Biochemist: The target is a GP-PDE domain-containing protein from Candidatus Atribacteria bacterium HGW-Atribacteria-1.

Target sequence: MKKRDILDLEKGKVRKYHNEQIPLLRDVLKILKGKLSINIEIKGGEKIYPGIVDKLVKETESFGYNNILFSSFDRDTVILLKERYPELKANGLYAKWINPKRYINGLEGLNPHAFLCKEKLISCLHRLDKTVYVWTVDRDIDMVRFILYGVDGIITNYPQILKKISKAIQSVLEDF

Starting minibinder: MPLAILFLSPPDDDDGERRPSVYLIVVDEDDDVLVVLRFELDPDGDDFELVGARVVRLDDDDR

The predicted pose of the binder on its target:
Amino acid sequence: MKKRDILDLEKGKVRKYHNEQIPLLRDVLKILKGKLSINIEIKGGEKIYPGIVDKLVKETESFGYNNILFSSFDRDTVILLKERYPELKANGLYAKWINPKRYINGLEGLNPHAFLCKEKLISCLHRLDKTVYVWTVDRDIDMVRFILYGVDGIITNYPQILKKISKAIQSVLEDF
Amino acid sequence: MPLAILFLSPPDDDDGERRPSVYLIVVDEDDDVLVVLRFELDPDGDDFELVGARVVRLDDDDR
């Protein structure tokens, strides 16, 4: 399997590869090249499979850690990851209110649901050198607002719209 | 200007008691594409196997 095969994957083609030659996470990561940003969201954690953190880190070691952000709704899992592997970057996802000043401890940043992500949260976390990745932002007006608030990233079902909006805002800023 | 184009699957009740899985979300700036790959840990706990994929080509100029 080559990088081009991964980039040309479509919904449905996964069953074909699964039946003939099952692509594995470690093998996919070994062939990814270029200017990449990678997020690994962990579904199910140490409670479901003790040892998953160590297993996952071993699977990702060949890629190098500087371009990978780990995340999970299971705070205990991402905290364990940071405790055992302090050089890795991990964010906590959340969909219900939590105290951000306590929840952030030990993490690189937070990934709040958009309803919980106010401008003050972003500025507060930035003063602590922490990141914010807001989800799920699908309306163009909301994308503009969060970009202007300085969010570090936007999680969306419409990444092509976000790309166009980001370029338009950047173009406006460059003209002044 | 931050640009993290990610496809996030929030927690669902239908996945709560299933095998551990990961989403690998890749933003490739060279080829201008976003790829979301879902892997599940196999029943023996040995390997994360690819079980789902979505590729979104970003309609973009070359700026």

Structural biologist: Every structure and binding outcome we discuss is a computational prediction, not a measurement.

Biochemist: The first step is A4P+V22I+E49K in the binder. Is that positive, negative or null for affinity?

Structural biologist: Positive, the prediction says, so it becomes the running best. Loop residue A4 only grazes the target, whereas proline nestles against its hydrophobic I147, V151 and I154. In the binder's second strand, I22 keeps target I40 and I42 and reaches L25. In its fourth, K49 adds target L24. Fuller packing may outweigh the hydrogen bonds lost at binder G45 and D46, though no substitution earns individual credit.

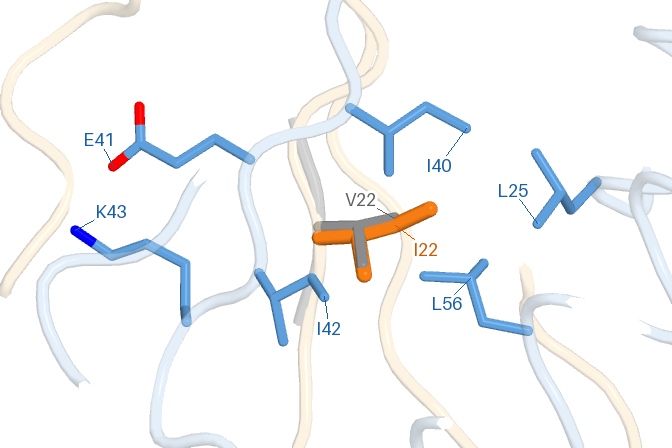
V22I beside target L25, I40, I42 and L56, with the old side chain gray, the new orange and target residues blue. Dashes in these pictures mark polar contacts in a single prediction; the text follows the consensus of the predictions, so the two can differ.

Biochemist: Is L6I+V56A likely to strengthen binding?

Structural biologist: Yes, by prediction, and both carry forward. In the binder's first strand, isoleucine keeps leucine's contacts with target L162 and K163 and adds P159. A56 largely withdraws from target P159 and Q160, so the two changes may redistribute packing around that helix.

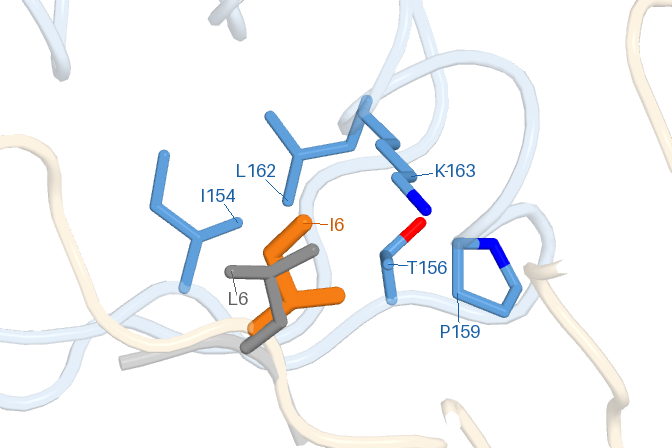
L6I with target P159, L162 and K163.

Biochemist: Would L24K+V35I make a stronger or weaker candidate?

Structural biologist: Weaker, as modelled, so the running best stays. Binder L24 sits against target L29, I38 and I40, a greasy patch ill suited to a charge. Lysine loses that packing, and backbone hydrogen bonds to target E41 and K43 disappear. I35's closer fit against target I6 and L7 apparently cannot compensate.

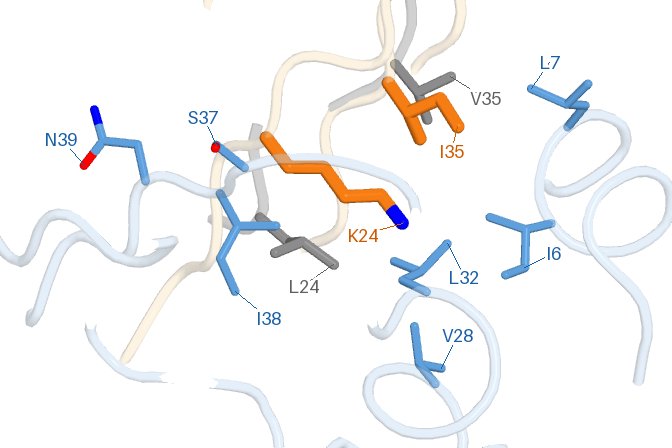
L24K+V35I near target I6, L7 and I38, with the old binder laid onto the new pose.

Biochemist: Is E17I+R54N favourable or unfavourable for binding?

Structural biologist: Unfavourable in the prediction, and we drop it. Binder R54 hydrogen-bonds to target N157, while the shorter asparagine finds no steady partner. I17, in a previously unengaged loop position, merely brushes target I48. The lost bond is a plausible cause.

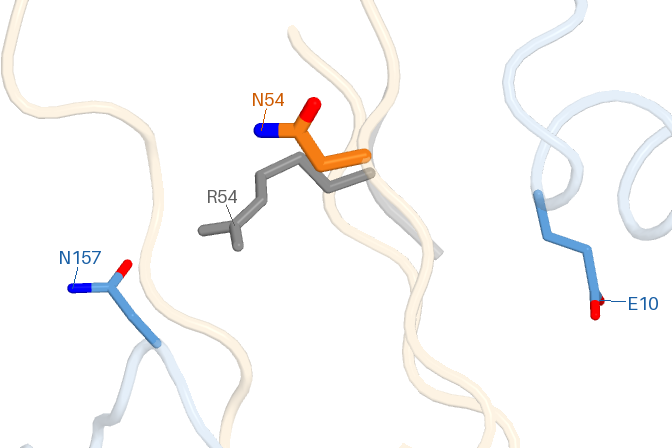
R54N with target E10 and N157.

Biochemist: How would you rate Y23I+V35T for affinity?

Structural biologist: Negative, going by the model, so neither stays. Like tyrosine, I23 bonds through its backbone to target E41 and touches E41 and K43. Polar T35 gives up a faint contact with target I6 and L7, and binder I25 leaves target N39. These small changes only partly explain the decline.

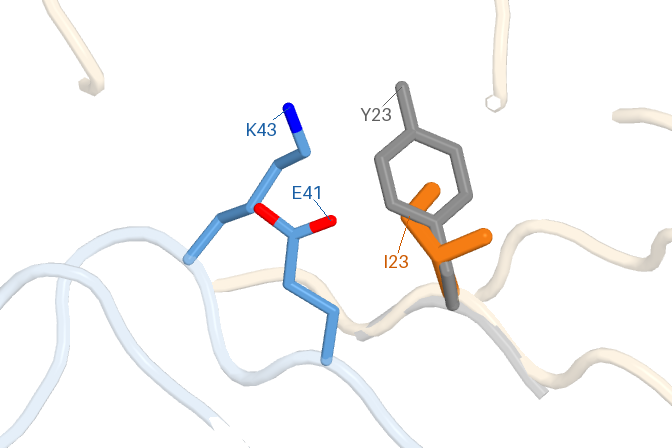
Y23I with target E41 and K43.

Biochemist: Should V35F+V55R+L58Y strengthen binding?

Structural biologist: No, it is predicted to be neutral, leaving the running best unchanged. F35 packs against target I6, L7 and L32, which valine scarcely reaches. R55 trades contact with target E10 for a hydrogen bond to L7's backbone, and Y58 keeps target P159 and K163 but loses Q160. Gains and losses may cancel.

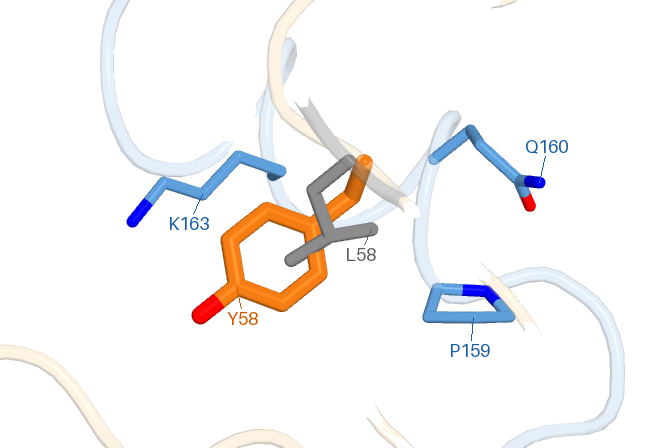
L58Y with target P159, Q160 and K163.

Biochemist: Is the P4W+V55H variant a stronger or weaker candidate?

Structural biologist: Far weaker, the prediction suggests, and it is discarded. No reliable binding arrangement emerges, so I cannot describe new contacts. Tryptophan may be too bulky for proline's niche by target I147 and V151, but histidine also replaces a valine resting on target L7 and E10.

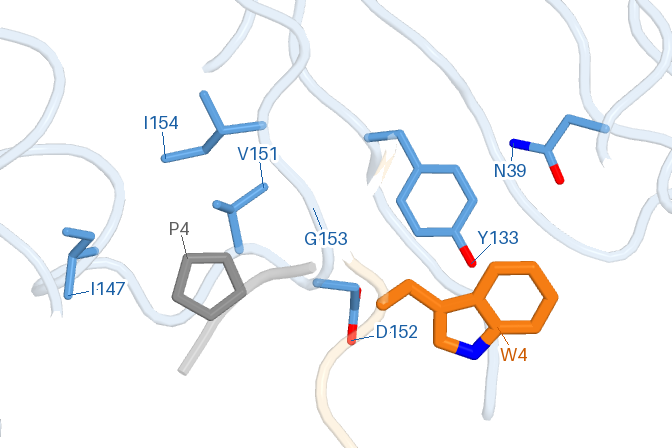
P4W near target I147, V151 and I154, with the variant laid onto the earlier pose.

Biochemist: Would you call I6L+I22V+K49E favourable or unfavourable?

Structural biologist: Unfavourable, as computed, so the running best stands. All three restore starting residues: L6 loses target P159, V22 loses target L25 and I42, and E49 loses target L24. That supports the earlier substitutions as a group, without showing which matters most.

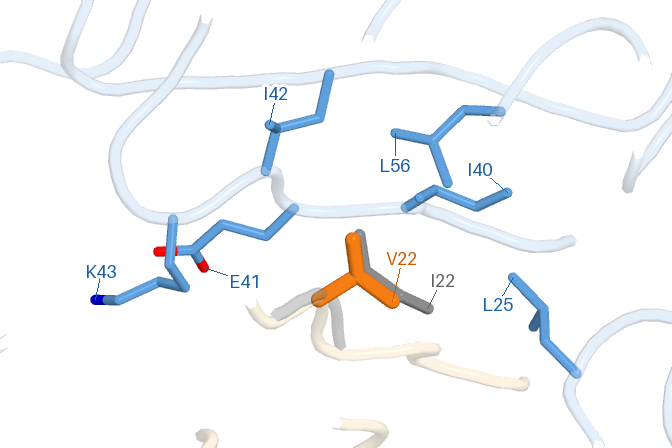
I22V with target L25, I40, I42 and L56.

Biochemist: Is L24R+L41Q positive, negative or null?

Structural biologist: Negative for predicted affinity, and it is set aside. Arginine abandons leucine's hydrophobic patch for a salt bridge with target E41, while backbone bonds to target N39 and E41 vanish. Q41, in the binder's third strand, loosens leucine's contact with target Y49 and K55. As with lysine, a charge at binder position 24 seems to disturb strand pairing.

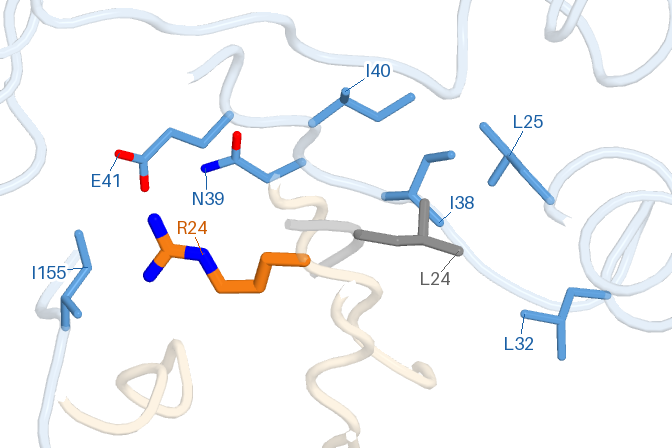
L24R with target I38, N39, I40 and E41.

Biochemist: Is D28N+D61G likely to tighten binding?

Structural biologist: No, the model makes it about neutral, and we keep the running best. Uncharged N28 loses aspartate's salt bridge to target K3 and its contact with L36. G61 gives up only a glancing contact with target K164. That salt bridge therefore looks dispensable.

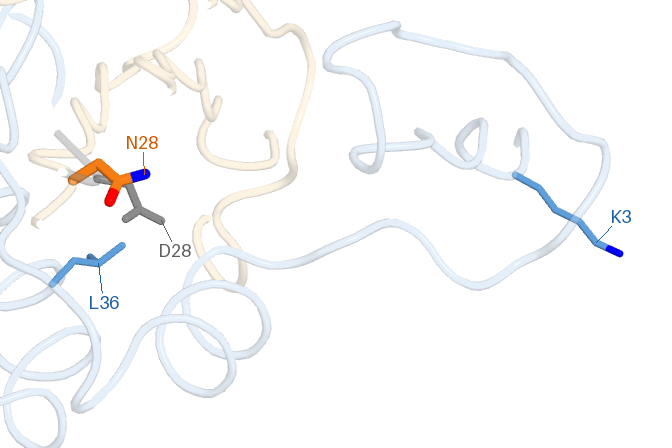
D28N with target K3 and L36.

Biochemist: Does Y23E+G45W give a stronger or weaker candidate?

Structural biologist: A much weaker one, by prediction, so it goes no further. E23 keeps the backbone bond to target E41 but brings two negative side chains together, which probably repel. W45 finds no steady contact, and replacing a loop glycine could also strain the binder.

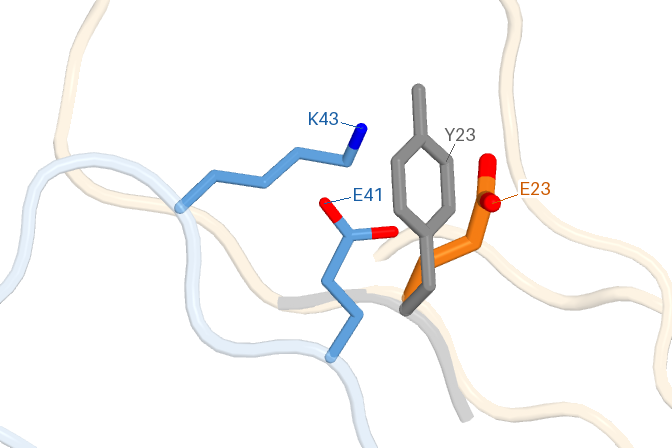
Y23E with target E41 and K43.

Biochemist: Is I6M+L50K favourable or unfavourable?

Structural biologist: Neither; it looks neutral in the model and is not adopted. M6 keeps target L162 and K163 but loses P159. K50 preserves leucine's packing on target L9 and P23 and the backbone bond to P23, perhaps because lysine's hydrocarbon stem can stand in for leucine.

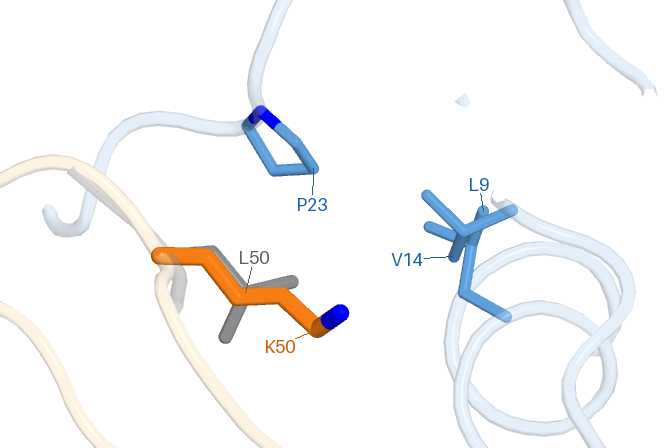
L50K with target L9, V14 and P23.

Biochemist: What rating does S9R+I22P get?

Structural biologist: Strongly negative in the prediction, with no trustworthy complex, so both are dropped. Binder S9 lies against target T156 and N157, bonding to T156's backbone, and arginine may not fit there. Proline replaces I22's hydrophobic side chain and could distort its strand. Either might be responsible.

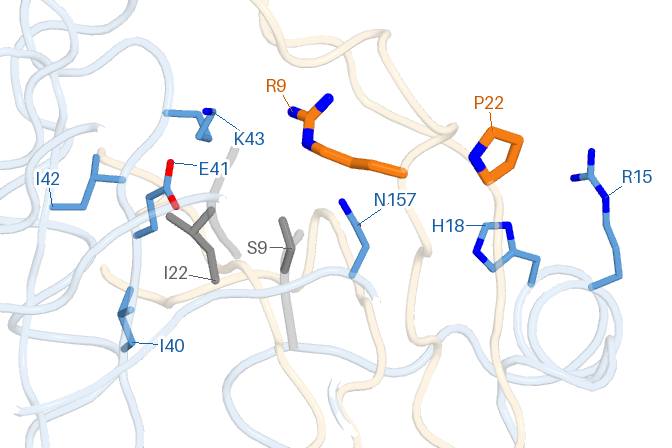
S9R+I22P near target I40, I42 and N157, with the variant laid onto the earlier pose.

Biochemist: Is S21P+L24V likely to strengthen binding?

Structural biologist: Yes, the model expects so, and this becomes the running best. P21 keeps serine's backbone bond to target K43 and adds packing there. Neighbouring binder P20 gains target K43, G44 and a hydrogen bond to Y49, so proline may be organizing this loop. V24 retains only target I40 from leucine's patch, but stays nonpolar and suits a strand. Their contributions cannot be separated.

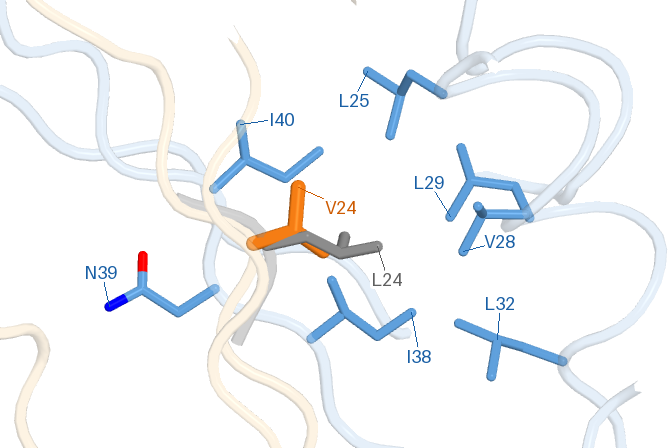
L24V with target L29, I38 and I40.

Biochemist: Would Y23I+V27Y+D60S be stronger or weaker?

Structural biologist: Weaker, computationally, so the running best holds. I23 and Y27 keep their backbone bonds to target E41 and S37, and S60 loses only a faint contact with target K167. Elsewhere, binder I25 again leaves target N39, and binder P20 leaves G44. Both Y23I variants decline, hinting that tyrosine matters, though the contacts do not show why.

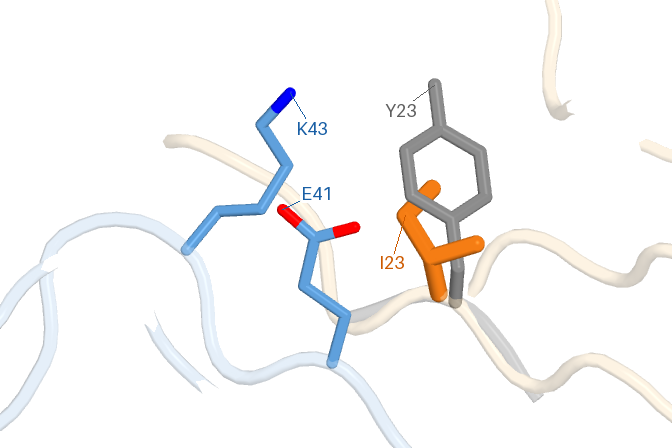
Y23I with target E41 and K43.

Biochemist: Do you judge S9K+K49L favourable or unfavourable?

Structural biologist: Highly unfavourable in the prediction, which yields no dependable pose, so we discard it. Leucine replaces a lysine touching target I22. More suggestively, a long, positive side chain again replaces binder S9, beside target T156 and N157. Crowding or charge may be the problem, although neither serine substitution is tested alone.

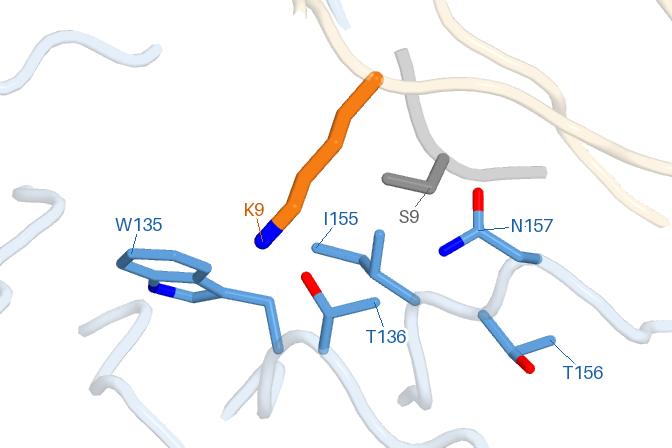
S9K near target T156 and N157, with the variant laid onto the earlier pose.

Biochemist: Rate D47G+G52A for affinity.

Structural biologist: Null, by prediction, and the running best remains. G47 loses aspartate's salt bridge with target R26 and its packing on target L24, while A52 newly grazes target V14. This loop salt bridge also appears expendable.

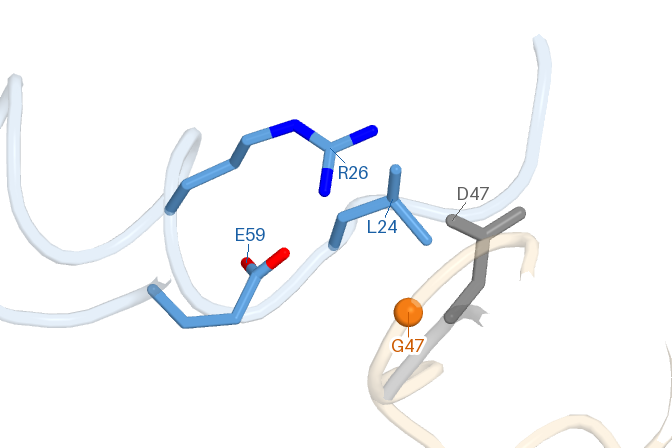
D47G with target L24, R26 and E59.

Biochemist: Might L3Q+F7L strengthen binding?

Structural biologist: No, it is modelled as neutral and is not kept. Q3 swaps leucine's packing on target S166 for hydrogen bonds, still touching Q170. L7 preserves phenylalanine's contacts with target Y133 and I155 and its backbone bonds to I154 and T156, so an aromatic ring seems unnecessary there.

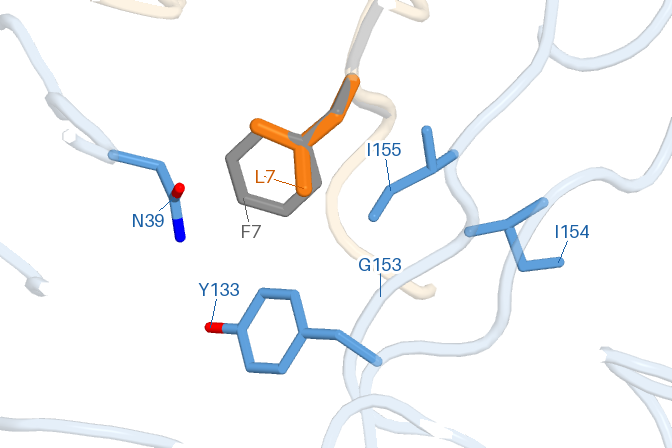
F7L with target Y133, I154 and I155.

Biochemist: Which design is best overall?

Structural biologist: The one carrying A4P+L6I+S21P+V22I+L24V+E49K+V56A. It is predicted to bind far better than the start, with a confidently modelled interface.

Final sequence: MPLPIIFLSPPDDDDGERRPPIYVIVVDEDDDVLVVLRFELDPDGDDFKLVGARVARLDDDDR

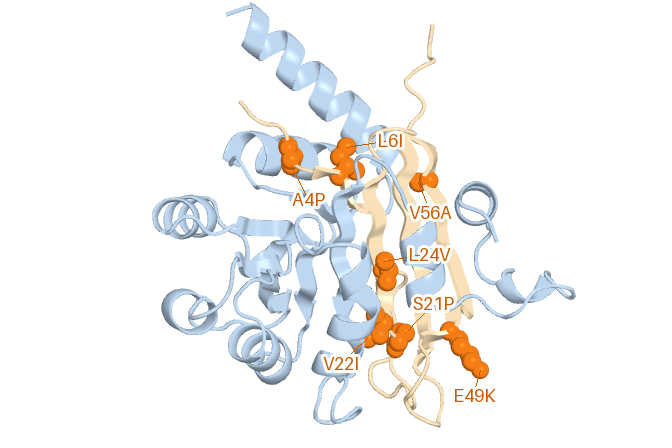
The final complex, with the target pale blue, the binder pale orange and side chains that differ from the start as orange spheres.

Biochemist: What does this target want from a binder?

Structural biologist: The predictions favour backbone pairing supported by well-fitted hydrophobic side chains. Binder positions 5, 7 and 9 pair with target D152, I154 and T156. Binder positions 21 to 29 pair alternately along target K43 to K35, and binder 48 and 50 pair with target L25 and P23. Binder F48 also packs against target I52 and L56, though it is never varied.

On the binder, the favoured combination is proline at 4 and 21, isoleucine at 6 and 22, a small serine at 9, tyrosine at 23, nonpolar valine at 24, and arginine at 54 to reach target N157. The salt bridges from binder 28 and 47 seem optional, and positions 3, 7 and 50 accept some variation.

The predictions argue against great bulk at binder position 4, long positive side chains at 9 or 24, proline at 22, and a negative charge at 23 beside target E41. Since the substitutions come in groups, each of these preferences remains an inference.